Biochemist: The target is a bacterial general stress protein containing an FMN-binding split barrel domain.

Target sequence: MMQLTLASLAEKMKDIDFAMLSTHADDGQIGARPMSNNRDVAYGGDSYYFTTEDTLMVKDIERDPRVGLSFQGRTGLLKQNPLFIAVEGRADLIRDRDAFEAHWNSDLQGWFEEGPDTPGLVMIRVHAERAHVWDGENEAEMELG

Starting binder: SMTKKEEFLWNALGYLYNAIAFAEEFPEELAEAYEKEFVRIFKKLPKDLQKEAMDLLEEYGDNKELIRRLKKAVQ

Here is the predicted structure of the unmutated complex.
Amino acid sequence: MMQLTLASLAEKMKDIDFAMLSTHADDGQIGARPMSNNRDVAYGGDSYYFTTEDTLMVKDIERDPRVGLSFQGRTGLLKQNPLFIAVEGRADLIRDRDAFEAHWNSDLQGWFEEGPDTPGLVMIRVHAERAHVWDGENEAEMELG
Amino acid sequence: SMTKKEEFLWNALGYLYNAIAFAEEFPEELAEAYEKEFVRIFKKLPKDLQKEAMDLLEEYGDNKELIRRLKKAVQ
């Protein structure tokens, strides 16, 4: 059985460009969308994403902060990497301008041309509570808090 | 030739295909949400990239039933 620690989880996360964020939508449905990861920051149990106030994901999180993240070591349609990571977590919505700057990276300019001053900008912090890893035939879980 | 946004969407389609194919580990509602997102992202790509993505899936993809379903869903 594979041992999973925060350090080994962070190593597996190191080169993953984005995650799928799932939220509780209306009437028992689930919403999901891709979110960009900042690969320059080592994973420490929290994931940070930017969006805007007028998105369904913000409304979903305000109603129910329980969220899922899924990560895959794959970078294209035909590349197959046997690494999958599922995270169960809780999301916070952060609207503080200084927090935006602390987590900003230059790749975000293509999505948010006005940078951290983008009208309606919201940062989502997902705190991981549990992680489940499938790495080829190996499988492991851990609690993160 | 692809912009950064197009490349992100292209890679997200690959994630979604593999995530849906891993469906026995997912609740049915999450698999449905991933399929809906695949369709939305697919339709955001330029038509030439849409054709290329589907051609690659049909030629090289390992889950033919899923590919058939996705092809119908994006029509």

Structural biologist: All the structures and shifts in binding discussed here come from computation, not experiment.

Biochemist: The first step combines A19H and F22W in binder helix 1 with E29D and K36R in helix 2. What happens?

Structural biologist: The modelled interface improves, making this the running best. A19 only grazes the target's Q72, whereas H19 lies against its M20 and F84 and hydrogen-bonds to S70. R36 gains a hydrogen bond to the backbone of target I30. W22 keeps the old contacts with target F84 and W134, and D29 stays on I30. Histidine plausibly suits a partly polar patch, but no single change can take the credit.

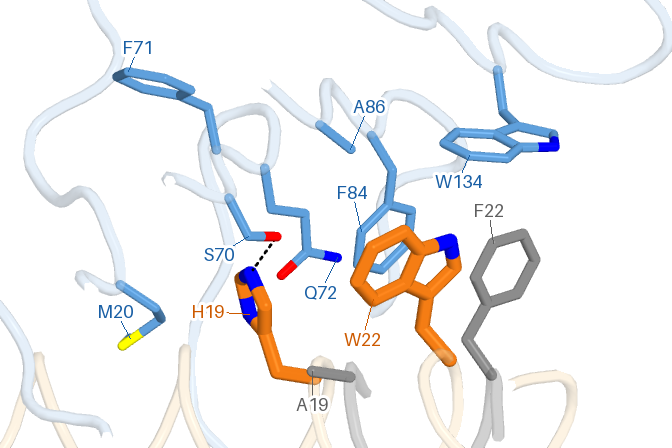
F22W and A19H near target M20, S70, F84 and W134, with old side chains gray, new ones orange and target residues blue. Only one of the repeated predictions is pictured each time, with dashes for its possible hydrogen bonds; the discussion ignores those that don't recur across predictions.

Biochemist: What about K4P, Y15S, H19G and F26Y together, all in helix 1?

Structural biologist: They are predicted to destabilize the complex severely, and no reliable pose emerges. In the running best, K4 forms a salt bridge with target D107, Y15 and H19 flank target M20, and F26 touches target W134. Lost packing could be responsible, as could the poor helix-forming tendencies of proline and glycine.

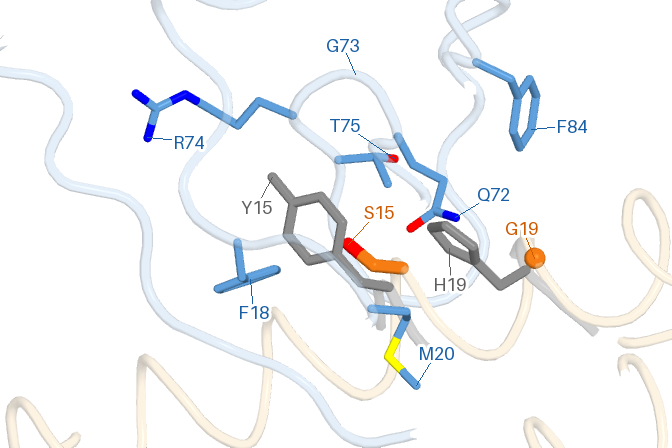
Y15S and H19G with target F18, M20, Q72 and F84.

Biochemist: And W10D alone, in the same helix?

Structural biologist: That is predicted to bind more weakly. The tryptophan rests on L77 in a target loop, while aspartate finds no lasting partner. A short, charged side chain is probably a poor cover for leucine.

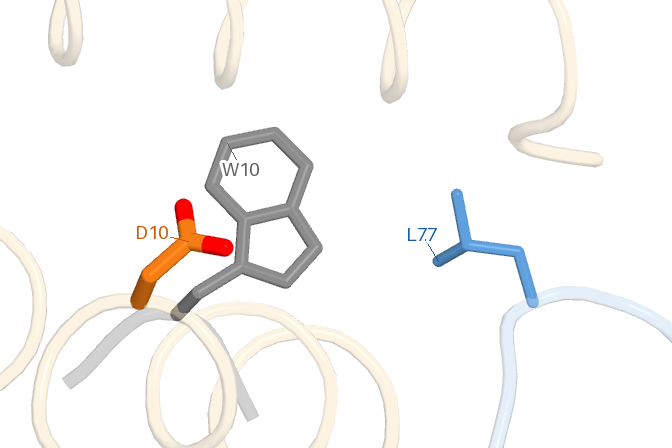
W10D beside target L77.

Biochemist: How does Y15F fare?

Structural biologist: It underperforms in silico. The ring still meets target F18, M20 and Q72, but trades T75 for A19, and binder W22 loses target W134. Removing the hydroxyl may shift how helix 1 sits.

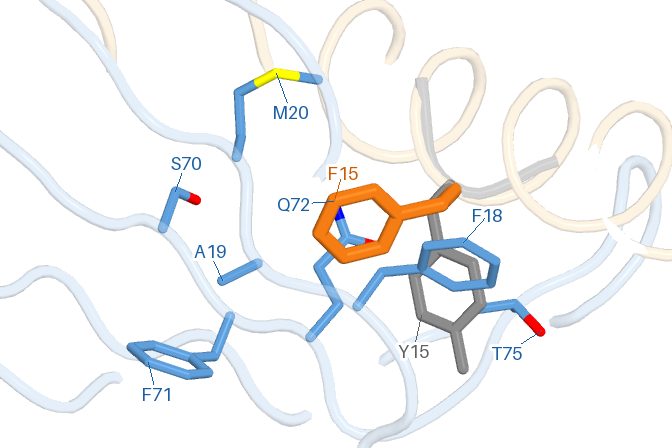
Y15F among target F18, A19, M20, Q72 and T75.

Biochemist: What does L9Y do, earlier in helix 1?

Structural biologist: It is predicted to stabilize the complex and joins the running best. Leucine has no consistent contact with the target, but tyrosine reaches its W111. The longer aromatic side chain likely helps by covering part of that tryptophan's broad face.

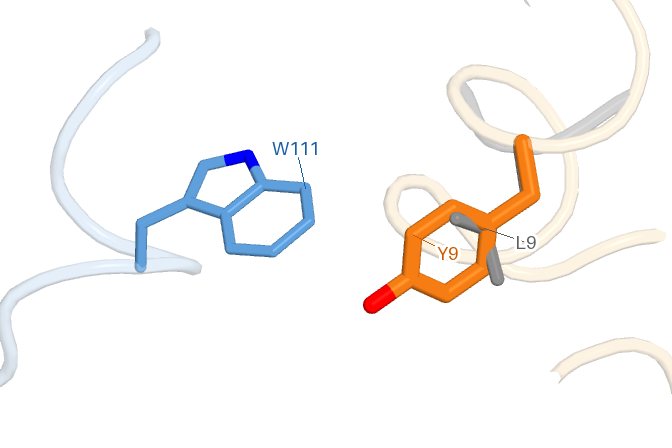
L9Y next to target W111.

Biochemist: Next comes N18Y, further along that helix.

Structural biologist: The modelled interface deteriorates. Binder N18 touches target Q72 and Q80 and hydrogen-bonds to T75 and the backbone of G76 and K79. Tyrosine keeps the K79 bond and adds one to the L78 backbone, but loses those to T75 and G76. A compact amide, able to both donate and accept hydrogen bonds, seems to fit this loop better.

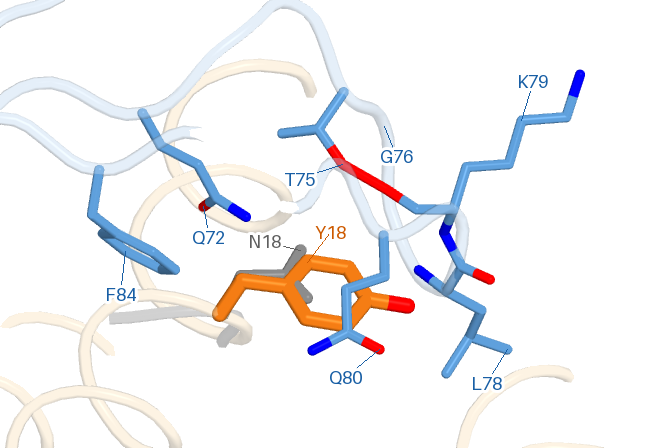
N18Y with target Q72, T75, G76, L78, K79 and Q80.

Biochemist: What about adding a side chain with G14I?

Structural biologist: The change is predicted to be harmful. Glycine just brushes target T75, G76 and L77, and isoleucine makes no stable contact. Meanwhile binder W10, Y17 and N18 lose target L77, L78 and Q72, respectively. I suspect the branched side chain holds the loop away.

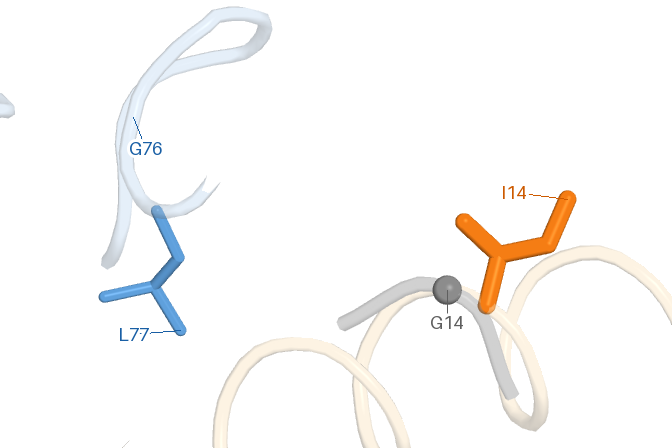
G14I near target G76 and L77.

Biochemist: Over in helix 2, what comes of D29F?

Structural biologist: Weaker binding is predicted. Both side chains touch target I30, so the ring finds no new partner. Elsewhere, binder Y15 rearranges its contacts, and binder F8 and H19 lose target P34 and F84. The local contacts do not explain the decline.

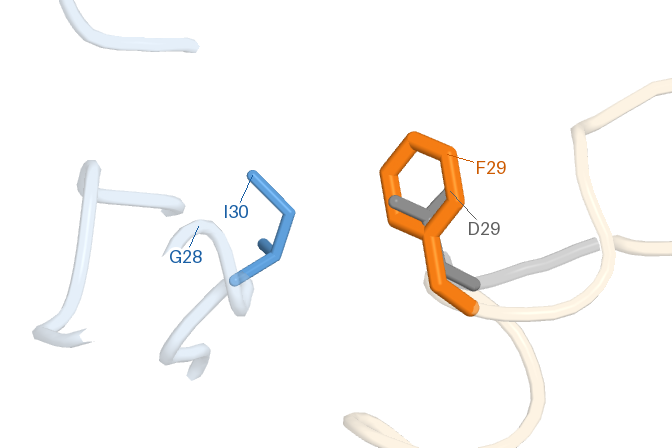
D29F with target G28 and I30.

Biochemist: And L16Y, back in helix 1?

Structural biologist: It underperforms badly in silico, leaving no trustworthy pose. Leucine sits against M20 on a target strand, a good pairing of nonpolar side chains. Tyrosine may be too long or too polar for that space.

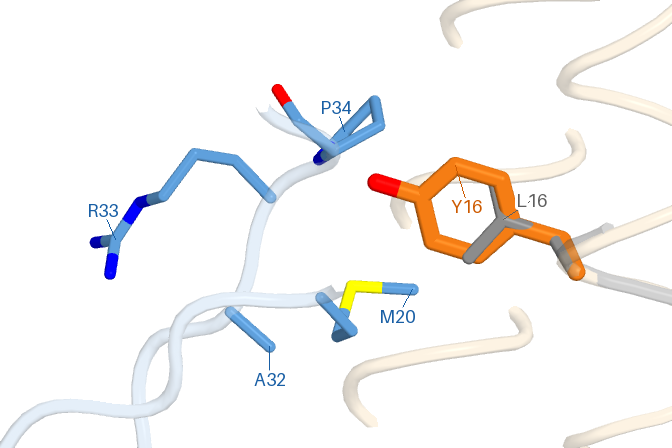
L16Y with target M20, A32, R33 and P34.

Biochemist: How does N18E compare with the running best?

Structural biologist: It is predicted to bind more weakly. Glutamate keeps contact with target Q72 but none of asparagine's hydrogen bonds to the loop. It is longer and cannot ordinarily donate a hydrogen bond, which again suggests that the small amide matters.

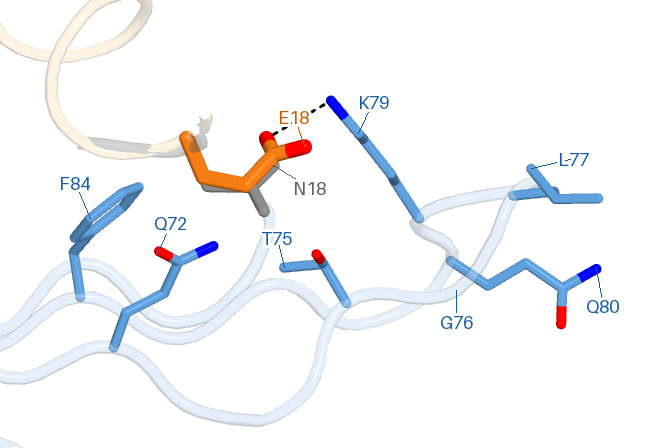
N18E with target Q72, T75, G76, K79 and Q80.

Biochemist: Now take A21S and E25D in helix 1, with L30F and R36E in helix 2.

Structural biologist: The modelled interface deteriorates sharply, and the binder cannot be placed with confidence. Beforehand, A21 and E25 have no regular target partners, while L30 leans on target I30 and R36 hydrogen-bonds to its backbone. Crowding by phenylalanine or loss of the arginine's bond might contribute, but the changes cannot be separated.

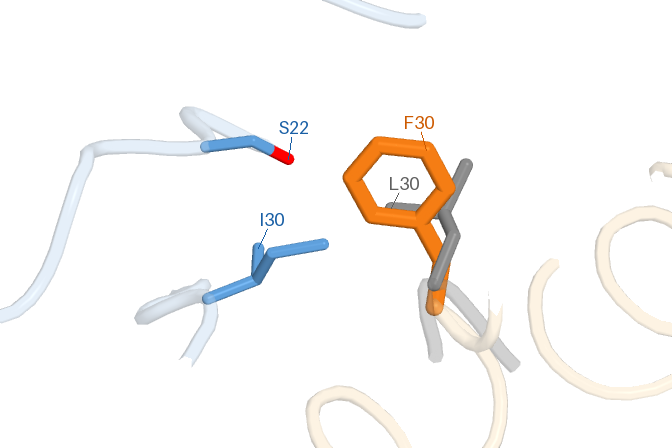
L30F beside target S22 and I30.

Biochemist: What happens with Y15E?

Structural biologist: It is predicted to be harmless, about level with the running best, which stays as it is. Of tyrosine's target partners F18, M20, Q72 and T75, glutamate retains only F18. Binder W10 and Y17 also lose the target loop, while binder F26 and I41 gain target F84 and P34. Those gains may compensate, but the contacts do not clearly explain why glutamate is tolerated when phenylalanine is not.

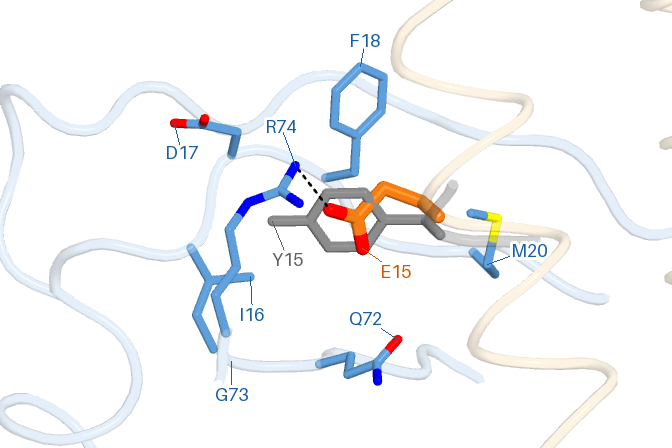
Y15E with target D17, F18, M20, Q72 and R74.

Biochemist: And A12M, a turn earlier in helix 1?

Structural biologist: That is predicted to destabilize the complex greatly. Alanine sits on target P34, and methionine also reaches target F18 and W111. However, binder F8 loses P34, and binder E37 and F38 lose target A32 and L77. The extra bulk probably disturbs a close fit, despite adding contacts of its own.

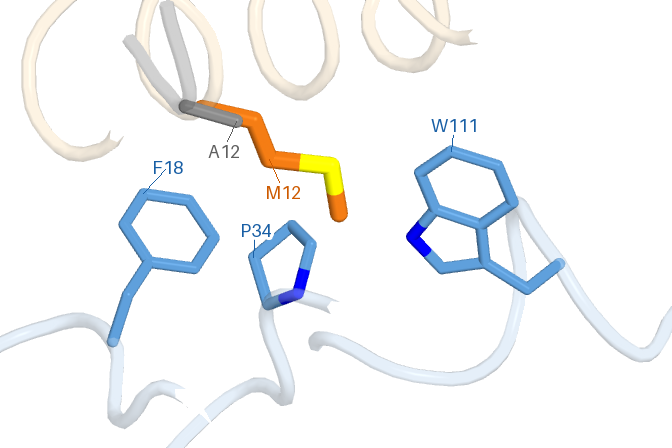
A12M among target F18, P34 and W111.

Biochemist: What about A12L?

Structural biologist: Much weaker binding is predicted, with no credible pose to inspect. Taken with methionine, this suggests that the space over target P34 has room for alanine's methyl group and little more.

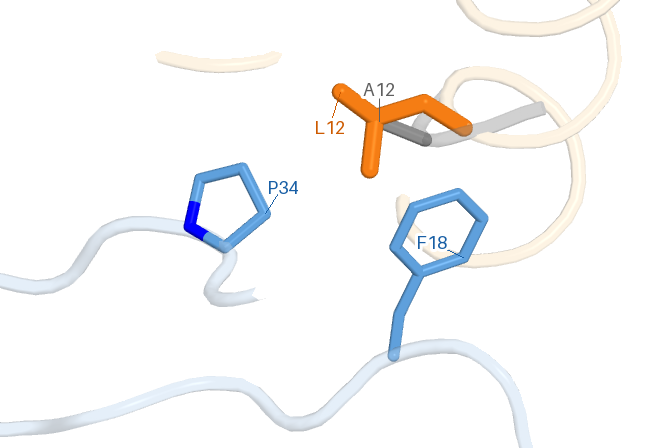
A12L near target F18 and P34.

Biochemist: What does E35F do in helix 2?

Structural biologist: It is predicted to bind far more tightly and becomes the running best. Neither side chain touches the target consistently. Elsewhere, binder F8 gains target S36 and binder L57 gains target L77, while binder Y17 loses the loop and N18 loses its bond to target K79. These shifts do not account for so large a gain. An effect on the binder's own packing is possible, but that is conjecture.

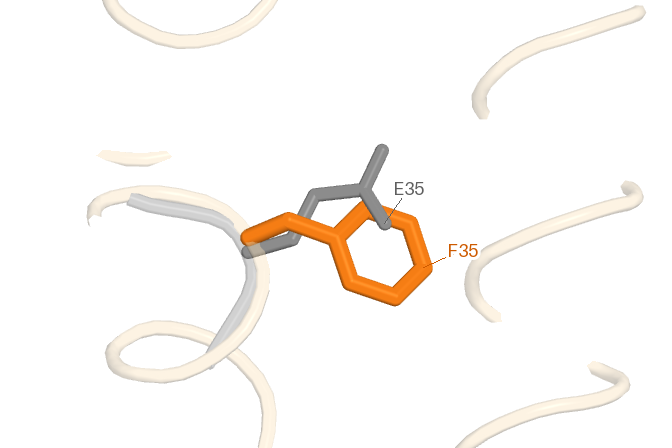
E35F, with no target residue near enough to be drawn.

Biochemist: How does N18Y fare on this background?

Structural biologist: It underperforms in silico here too. Asparagine now hydrogen-bonds to target T75, Q80 and the G76 backbone, whereas tyrosine keeps only the contact with Q72. Binder A12 and L56 also lose target F18 and L78. As before, the ring seems unable to replace the amide's fit to the loop.

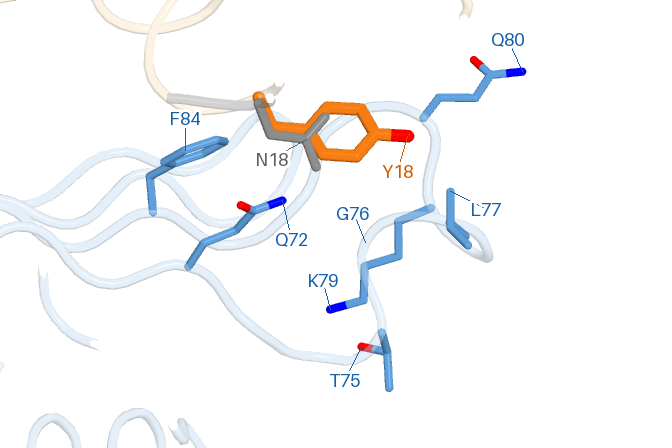
N18Y with target Q72, T75, G76 and Q80.

Biochemist: Which design comes out best overall?

Structural biologist: The one carrying L9Y, A19H, F22W, E29D, E35F and K36R. It is predicted to bind far more tightly than the starting binder, and its interface is modelled with confidence.

Its sequence is: SMTKKEEFYWNALGYLYNHIAWAEEFPEDLAEAYFREFVRIFKKLPKDLQKEAMDLLEEYGDNKELIRRLKKAVQ

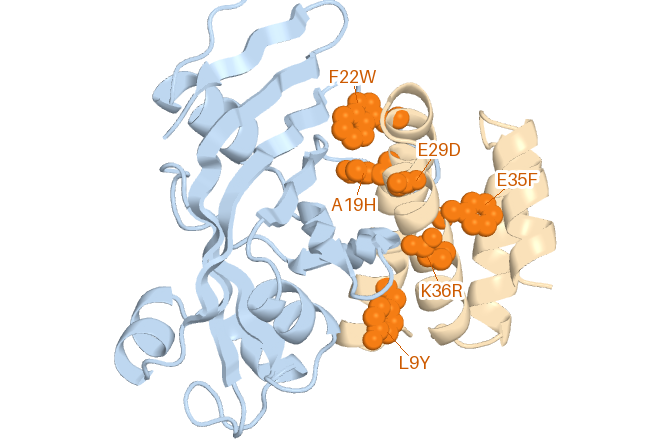
The whole final complex, with the target pale blue, the binder pale orange and side chains that differ from the start as orange spheres.

Biochemist: So what does this target want from a binder?

Structural biologist: The predictions favor a largely nonpolar helix 1 face with well-placed polar groups. Binder F8 covers target F18, P34 and W111, with Y9 adding another ring against W111. Binder W10 covers target L77, and W22 and F26 meet target W134. Around target M20 lie binder L16, Y15 and H19, the histidine also bonding to target S70, though its benefit is never isolated. Position 15 does as well with glutamate as with tyrosine, but worse with phenylalanine.

The models also prefer small residues where the fit looks close: alanine at binder position 12, glycine at 14, and asparagine at 18 to hydrogen-bond with the target's T75 loop. Helix 2 gathers around target I30 and P34, and helix 3 meets target L77 and L78 through L56, L57 and Y60. Phenylalanine is strongly favored at binder position 35, without direct contact.

The predictions argue against added bulk at binder positions 12, 14 and 16, aspartate at 10, tyrosine or glutamate at 18, and phenylalanine at 29. A side chain that touches more of the target can still lower predicted binding, apparently by costing its neighbours their fit.